Interviewer: What is the starting design, and how does it sit? These are the sequences.

The target, ribonuclease VapC from Polaromonas sp.: MKLVDTCIWIEVTSDTATGQAYKRLLNEPHKLMISTMVVYELRKWLARHMESEAADELMTLVLTAYVVEPTSTIALQAAELSRAHKLHAMDALIYATALEHDAELVTCDAHFKDLPQVDYTAKAK

The 65-residue minibinder: MILSDEQVKKIDELFAEFLIQLKEAREEVKKMGASKKEKREIMKSASFEIVFAFRKKTRAIYAEN

Folding the sequences together gives this model.
Amino acid sequence: MKLVDTCIWIEVTSDTATGQAYKRLLNEPHKLMISTMVVYELRKWLARHMESEAADELMTLVLTAYVVEPTSTIALQAAELSRAHKLHAMDALIYATALEHDAELVTCDAHFKDLPQVDYTAKAK
Amino acid sequence: MILSDEQVKKIDELFAEFLIQLKEAREEVKKMGASKKEKREIMKSASFEIVFAFRKKTRAIYAEN
Repeated sequence: MKLVDTCIWIEVTSDTATGQAYKRLLNEPHKLMISTMVVYELRKWLARHMESEAADELMTLVLTAYVVEPTSTIALQAAELSRAHKLHAMDALIYATALEHDAELVTCDAHFKDLPQVDYTAKAK
Repeated sequence: MILSDEQVKKIDELFAEFLIQLKEAREEVKKMGASKKEKREIMKSASFEIVFAFRKKTRAIYAEN
């Protein structure tokens, strides 16, 4: 399974060139995980960039992915990963969630580039 | 998490039902004689119920392992 980061969801929901490569995965919800931290970040971003109705429609589809809640185990791992890899708190929590669930983190955030269990895609220019 | 071919098939069927339910809800709301604002709130509530039911059913399938 793939745990999809906020930046990839933004590209998909905005129908960018980068997002189009991932758009078909929305029809395969059994392949997708999303952390509740990403749900929070994505809904905030959508609220700033579109009407509430459109944001709610996109979130309804996104929430068909397997939603993963944080645990104390994930939080303890995230604290170590944040220090070891100089990740901000939210990024460390998302990465720890992917590692705990044996999921590949799918991201276009260069802070994750070259980390284990990461599928990094640079955004199209 | 590793899913069997049978589990994947069940989830695909539930997802197809989800898309149909969502389409039907949009069509029902569009026919209503309510204001645009009322239609948005009704559709939001219906969409939440539809995705919540989908997630409850798929969680039961994931738990079969």

Designer: All structures and outcomes here are computed predictions and may not match real binding. The binder lays two helices against the target. Its Phe15, Phe18, Leu22, Val51 and Phe54 gather around the target helix carrying Thr60, Leu61, Leu63 and Thr64. Its Leu3, Val8 and Ile11 touch the target's His30, while its Arg55, Arg59 and Tyr62 meet a target strand at Tyr66 and Val67. Each candidate is compared with the baseline, the best design so far.

Interviewer: What does Phe18→Asn do to the interaction?

Designer: It is predicted to loosen it greatly. Phe18, in the binder's first helix, rests on the target's Thr60 and Thr64, and with asparagine no reliable binding arrangement emerges. A small polar amide probably cannot replace a ring covering the threonine methyl groups.

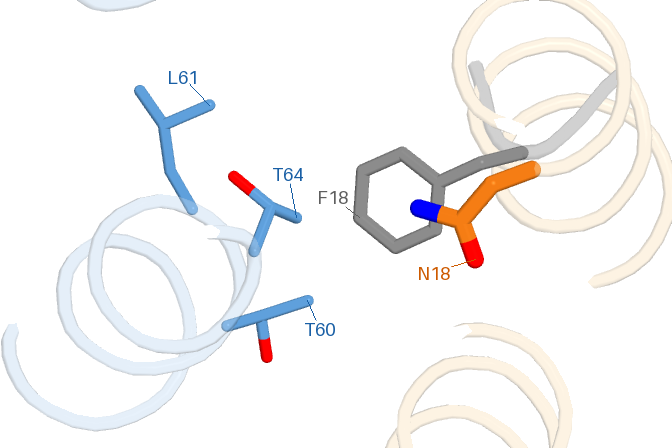
Phe18→Asn near the target's Thr60, Leu61 and Thr64, with the old side chain gray, the new one orange and target residues blue. In every panel, a dashed line is a polar contact in that particular model; the text goes by what most predictions agree on, which may be fewer bonds.

Interviewer: How would you characterise binding with Tyr62→Ile?

Designer: Impaired, in the prediction, so the baseline stays. Both side chains lie against the target's Tyr66 from the end of the second helix, so the contacts alone don't explain the drop.

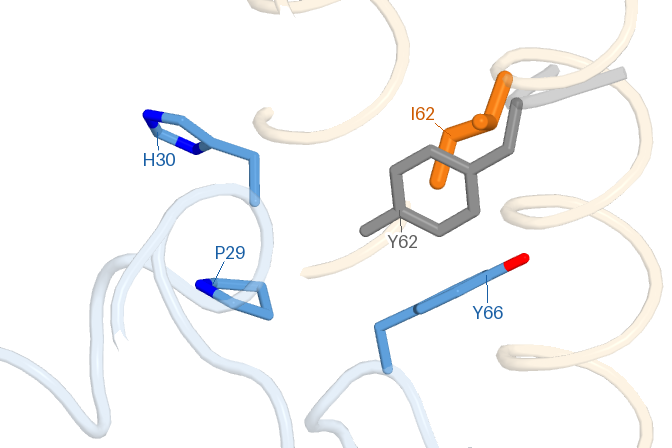
Tyr62→Ile with the target's Pro29, His30 and Tyr66.

Interviewer: Is Ser47→Phe beneficial for engaging the target?

Designer: No, it is expected to be inconsequential and isn't kept. Serine, in the second helix, touches the target's Thr60, and phenylalanine also reaches its Glu57. There seems to be room for a ring, but little reward for placing one beside a carboxylate.

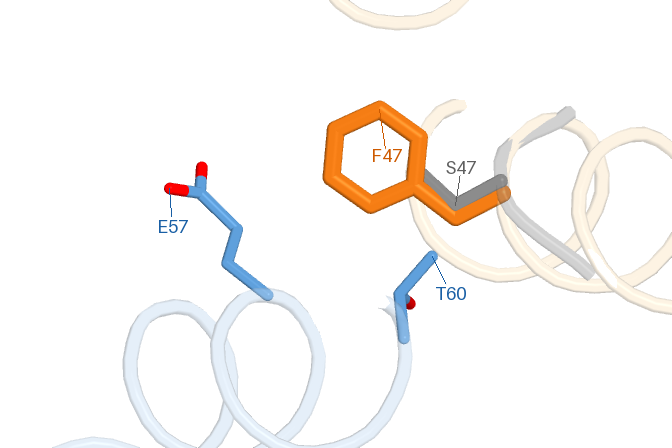
Ser47→Phe beside the target's Glu57 and Thr60.

Interviewer: Which way does binding move with Arg55→Tyr and Tyr62→Glu together?

Designer: Sharply downward, as modelled. In the baseline, Arg55 leans on the target's Val67 and Tyr62 on its Tyr66, but this candidate has no dependable placement. A rigid ring at 55 or a negative charge at 62 could be responsible.

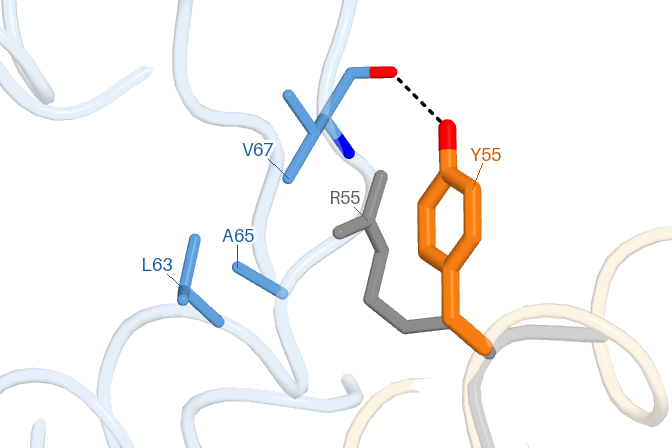
Arg55→Tyr near the target's Leu63, Ala65 and Val67.

Interviewer: Tighter or looser after Arg55→Val with Arg59→Tyr?

Designer: Much looser, by prediction, with the binder's position left uncertain. Besides Arg55's contact with the target's Val67, the baseline has Arg59 lying along the target's Tyr66 and hydrogen bonding to the Val67 backbone. Long, flexible polar side chains may suit this strand better, though the two mutations can't be judged separately.

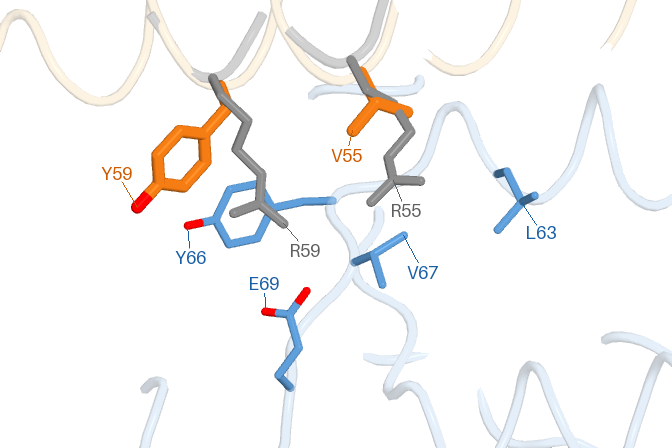
Arg55→Val and Arg59→Tyr overlaid on the baseline's pose, with the target's Leu63, Tyr66, Val67 and Glu69.

Interviewer: Is the binder weaker or stronger with Met1→Asp and Phe15→Trp?

Designer: Far weaker, the prediction says, and no convincing complex forms. The binder's Met1 normally touches the target's own Met1 and Tyr66, while Phe15 nestles among the target's Asn27, Pro29, Leu61 and Thr64. Aspartate puts charge into a greasy contact and tryptophan may crowd its site, so either could be the cause.

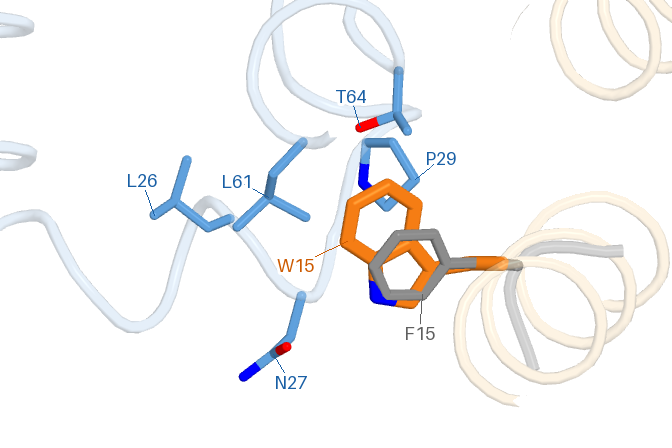
Phe15→Trp overlaid on the baseline's pose, among the target's Leu26, Asn27, Pro29, Leu61 and Thr64.

Interviewer: What does Ile11→Lys do to the interaction?

Designer: It loosens it severely in the model. Ile11, in the first helix, sits against the target's His30, and with lysine the binder finds no settled position. The spot probably favors a nonpolar side chain, and the target's nearby Lys31 may repel a positive charge.

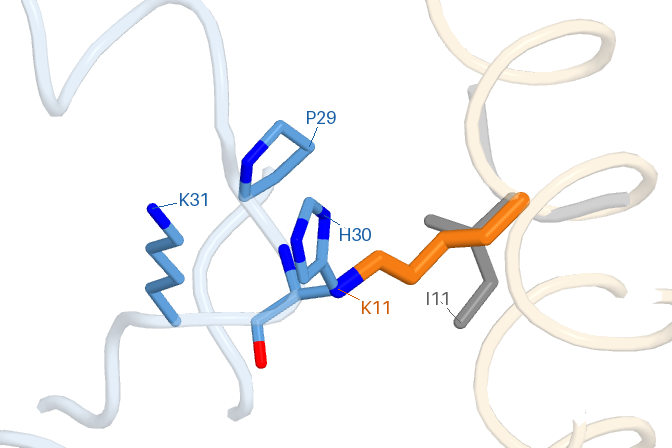
Ile11→Lys overlaid on the baseline's pose, near the target's Pro29, His30 and Lys31.

Interviewer: And the binding outcome of Val51→Leu with Arg55→Gln?

Designer: Greatly improved predicted binding, making this the new baseline. Leucine keeps valine's contacts with the target's Thr60 and Leu63 and extends to Thr64. Glutamine trades arginine's contact with the target's Val67 for a hydrogen bond to the Leu63 backbone. Fuller packing beside a polar anchor plausibly explains the gain, though neither mutation can claim it alone. It comes despite the binder's Lys44, Ser47 and Phe54 losing their packing against the target's Asp56, Thr60 and Pro29, respectively.

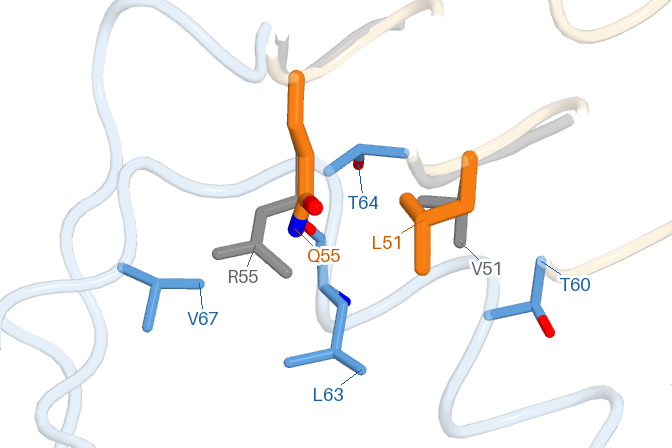
Val51→Leu and Arg55→Gln with the target's Thr60, Leu63, Thr64 and Val67.

Interviewer: Can Phe18→Ser be regarded as beneficial?

Designer: No, it is predicted to be highly detrimental. The ring's contacts with the target's Thr60 and Thr64 vanish, and serine makes no lasting ones of its own. As with asparagine, a small polar residue seems unable to cover this patch.

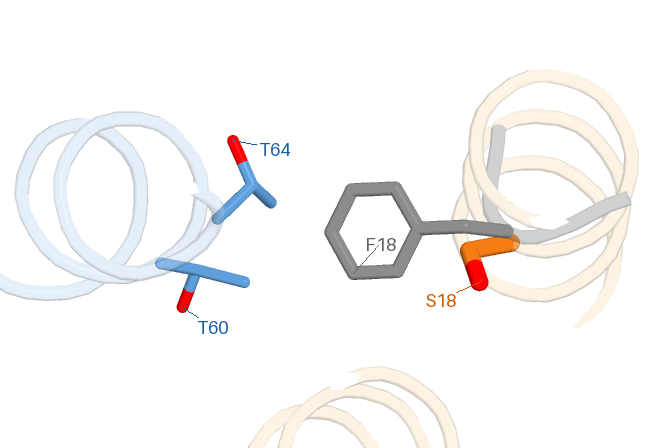
Phe18→Ser opposite the target's Thr60 and Thr64.

Interviewer: Where does Leu3→Asn take binding?

Designer: Nowhere; the prediction stays about flat and leucine remains. In this baseline, Leu3, in the opening loop, only grazes the target's His30, and asparagine just brushes the target's Met1. So marginal a contact probably counts for little.

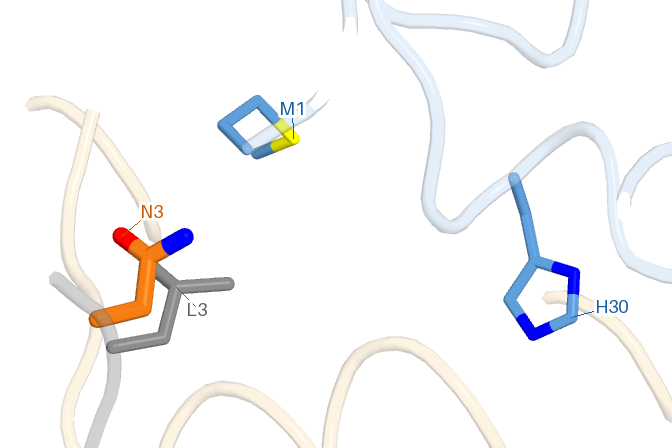
Leu3→Asn near the target's Met1 and His30.

Interviewer: Tighter or looser after Gln55→Trp?

Designer: Far looser, as computed. Tryptophan still hydrogen bonds to the backbone of the target's Leu63 and even packs against that residue. Elsewhere, though, the binder's Asp12 loses a hydrogen bond to the target's His30, and its Lys44 loses a salt bridge to the target's Asp56. The bulky ring may shift the whole binder.

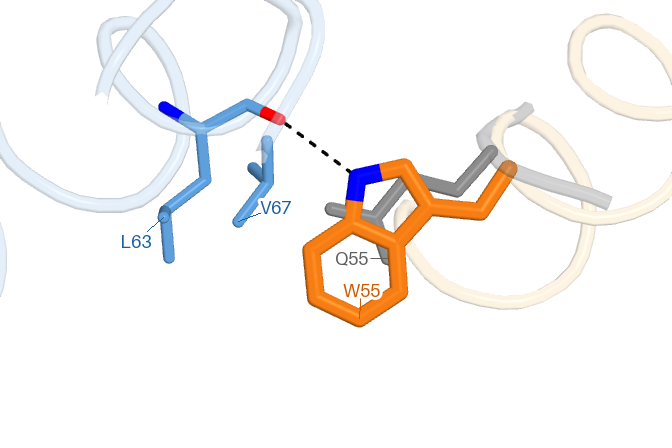
Gln55→Trp beside the target's Leu63 and Val67.

Interviewer: Weaker or stronger with Tyr62→Ile on the present baseline?

Designer: Stronger, by prediction, and it joins the baseline. Again both residues touch the target's Tyr66, so the contacts don't reveal why. The same mutation hurt the starting design, which suggests that Leu51 and Gln55 change what fits here. A mutation's value can depend on its background.

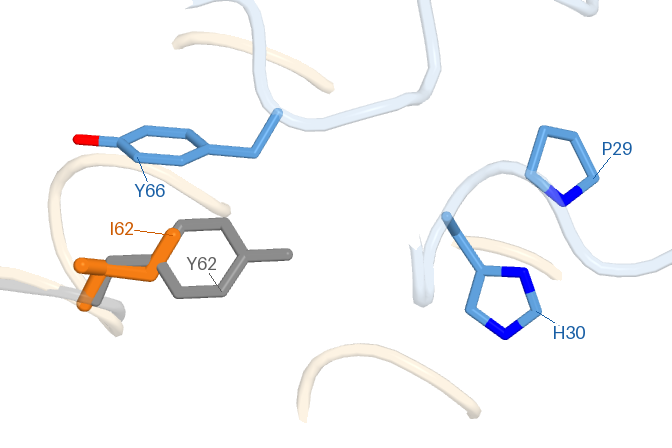
Tyr62→Ile in the Leu51 and Gln55 background, with the target's Pro29, His30 and Tyr66.

Interviewer: What do Lys30→Asp and Arg59→Asn do to the interaction?

Designer: Nothing notable; it is expected to hold, and neither is kept. The binder's position 30 makes no consistent target contact either way. Asn59 loses arginine's hydrogen bond to the target's Val67 backbone and only skims its Tyr66, while the binder's Arg26 gains a salt bridge to the target's Glu57. That may compensate, or Arg59 may simply be dispensable here.

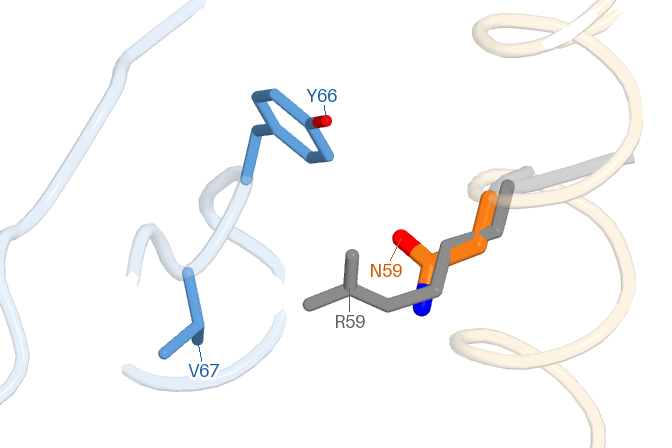
Arg59→Asn near the target's Tyr66 and Val67.

Interviewer: How would you characterise Asp12→Gly with Leu51→Phe?

Designer: Badly impaired predicted binding, with no trustworthy arrangement of the complex. The baseline's Asp12 hydrogen bonds to the target's His30 and forms a salt bridge with its Lys31. Glycine can do neither and tends to destabilise helices. Phenylalanine may also overfill leucine's place against the target's Thr60, Leu63 and Thr64. Either could account for the loss.

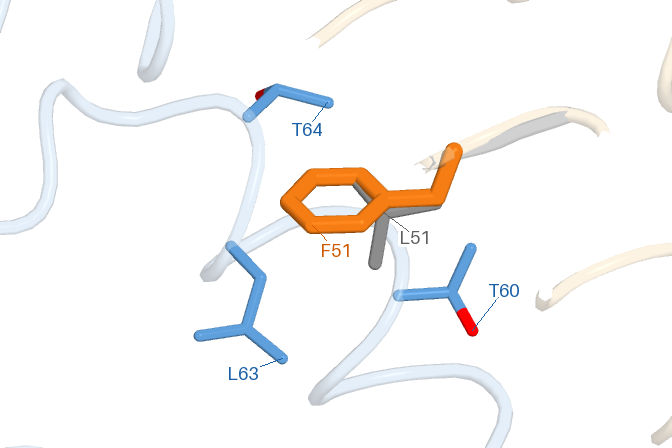
Leu51→Phe overlaid on the baseline's pose, against the target's Thr60, Leu63 and Thr64.

Interviewer: Is Phe18→Tyr with Ile62→Gln beneficial?

Designer: No, the pair is modelled as detrimental. Tyr18 still touches the target's Thr64 but swaps packing against Thr60 for a hydrogen bond to its backbone. Gln62 stays on the target's Tyr66. The binder's Phe15 and Phe48 gain contacts, but its Met1 loses a backbone hydrogen bond to the target's Asp102, its Asp12 loses the salt bridge, and its Arg59 leaves the target's Tyr66. Added polarity at either position may unsettle the fit.

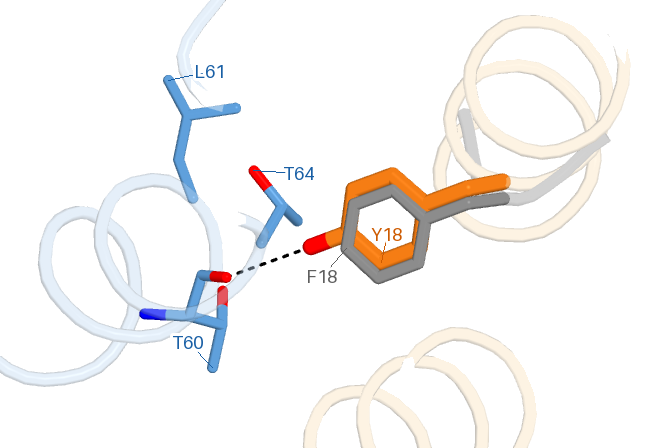
Phe18→Tyr with the target's Thr60, Leu61 and Thr64.

Interviewer: Which direction does binding move with Met43→Arg?

Designer: It stays roughly level in the prediction, so methionine remains. Met43, in the second helix, has no regular partner on the target, whereas arginine forms a salt bridge with the target's Glu53. At the rim of an interface, competition from water probably makes such a pair worth little.

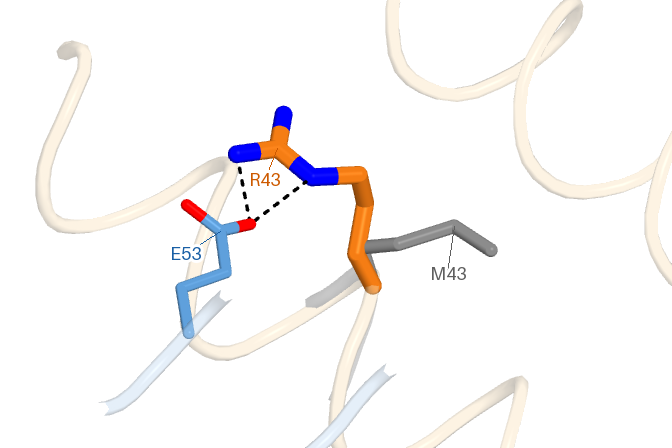
Met43→Arg beside the target's Glu53.

Interviewer: Tighter or looser after Arg26→Lys?

Designer: Neither, really, as modelled, and the baseline stands. Arg26, in the first helix, holds no steady contact, while lysine pairs with the target's Glu57. This too looks like a peripheral salt bridge that adds little.

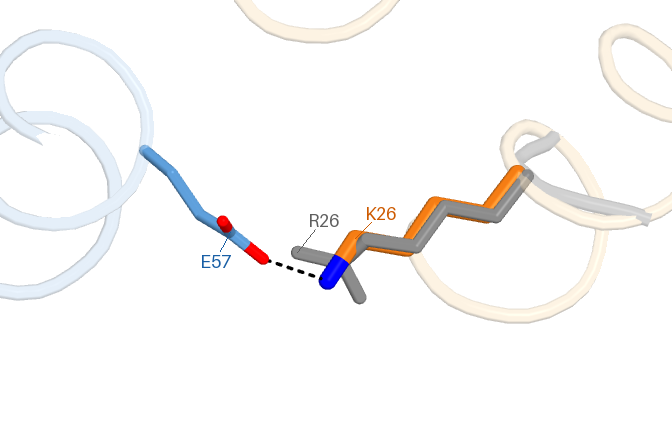
Arg26→Lys beside the target's Glu57.

Interviewer: Which design comes out best overall?

Designer: The one carrying Val51→Leu, Arg55→Gln and Tyr62→Ile. It is predicted to bind far better than the start, with a confidently modelled interface.

Its sequence is: MILSDEQVKKIDELFAEFLIQLKEAREEVKKMGASKKEKREIMKSASFEILFAFQKKTRAIIAEN

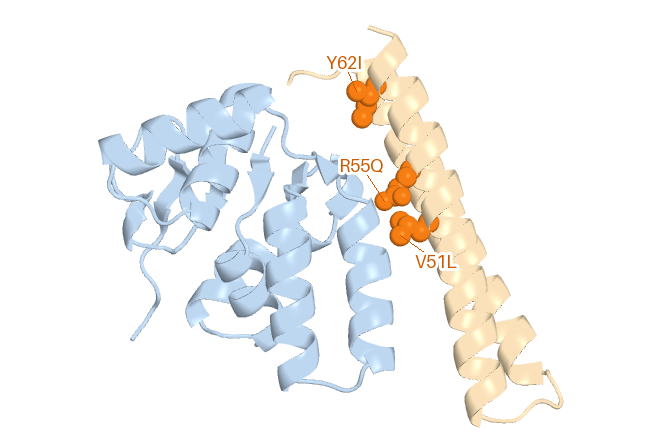
The whole final complex, with the target pale blue, the binder pale orange and the side chains that differ from the start as orange spheres.

Interviewer: So what does this target want from a binder?

Designer: The predictions favor close nonpolar cover over the target's Thr60, Leu63 and Thr64, supplied by the binder's Phe18 and Leu51 with Phe15, Leu22 and Phe54 around them. They favor Ile11 against the target's His30, and the best design places Asp12 by the target's His30 and Lys31. Leu51 does well paired with Gln55, which reaches the target's Leu63 backbone, and with that pair present isoleucine is preferred at 62, against the target's Tyr66.

They disfavor small polar residues at binder position 18, lysine at 11 and tryptophan at 55. Larger rings at 15 and 51 are suspect, though they appear only alongside other mutations. Position 3 tolerates a polar residue, and extra salt bridges to the target's Glu53 or Glu57 bring no clear predicted gain.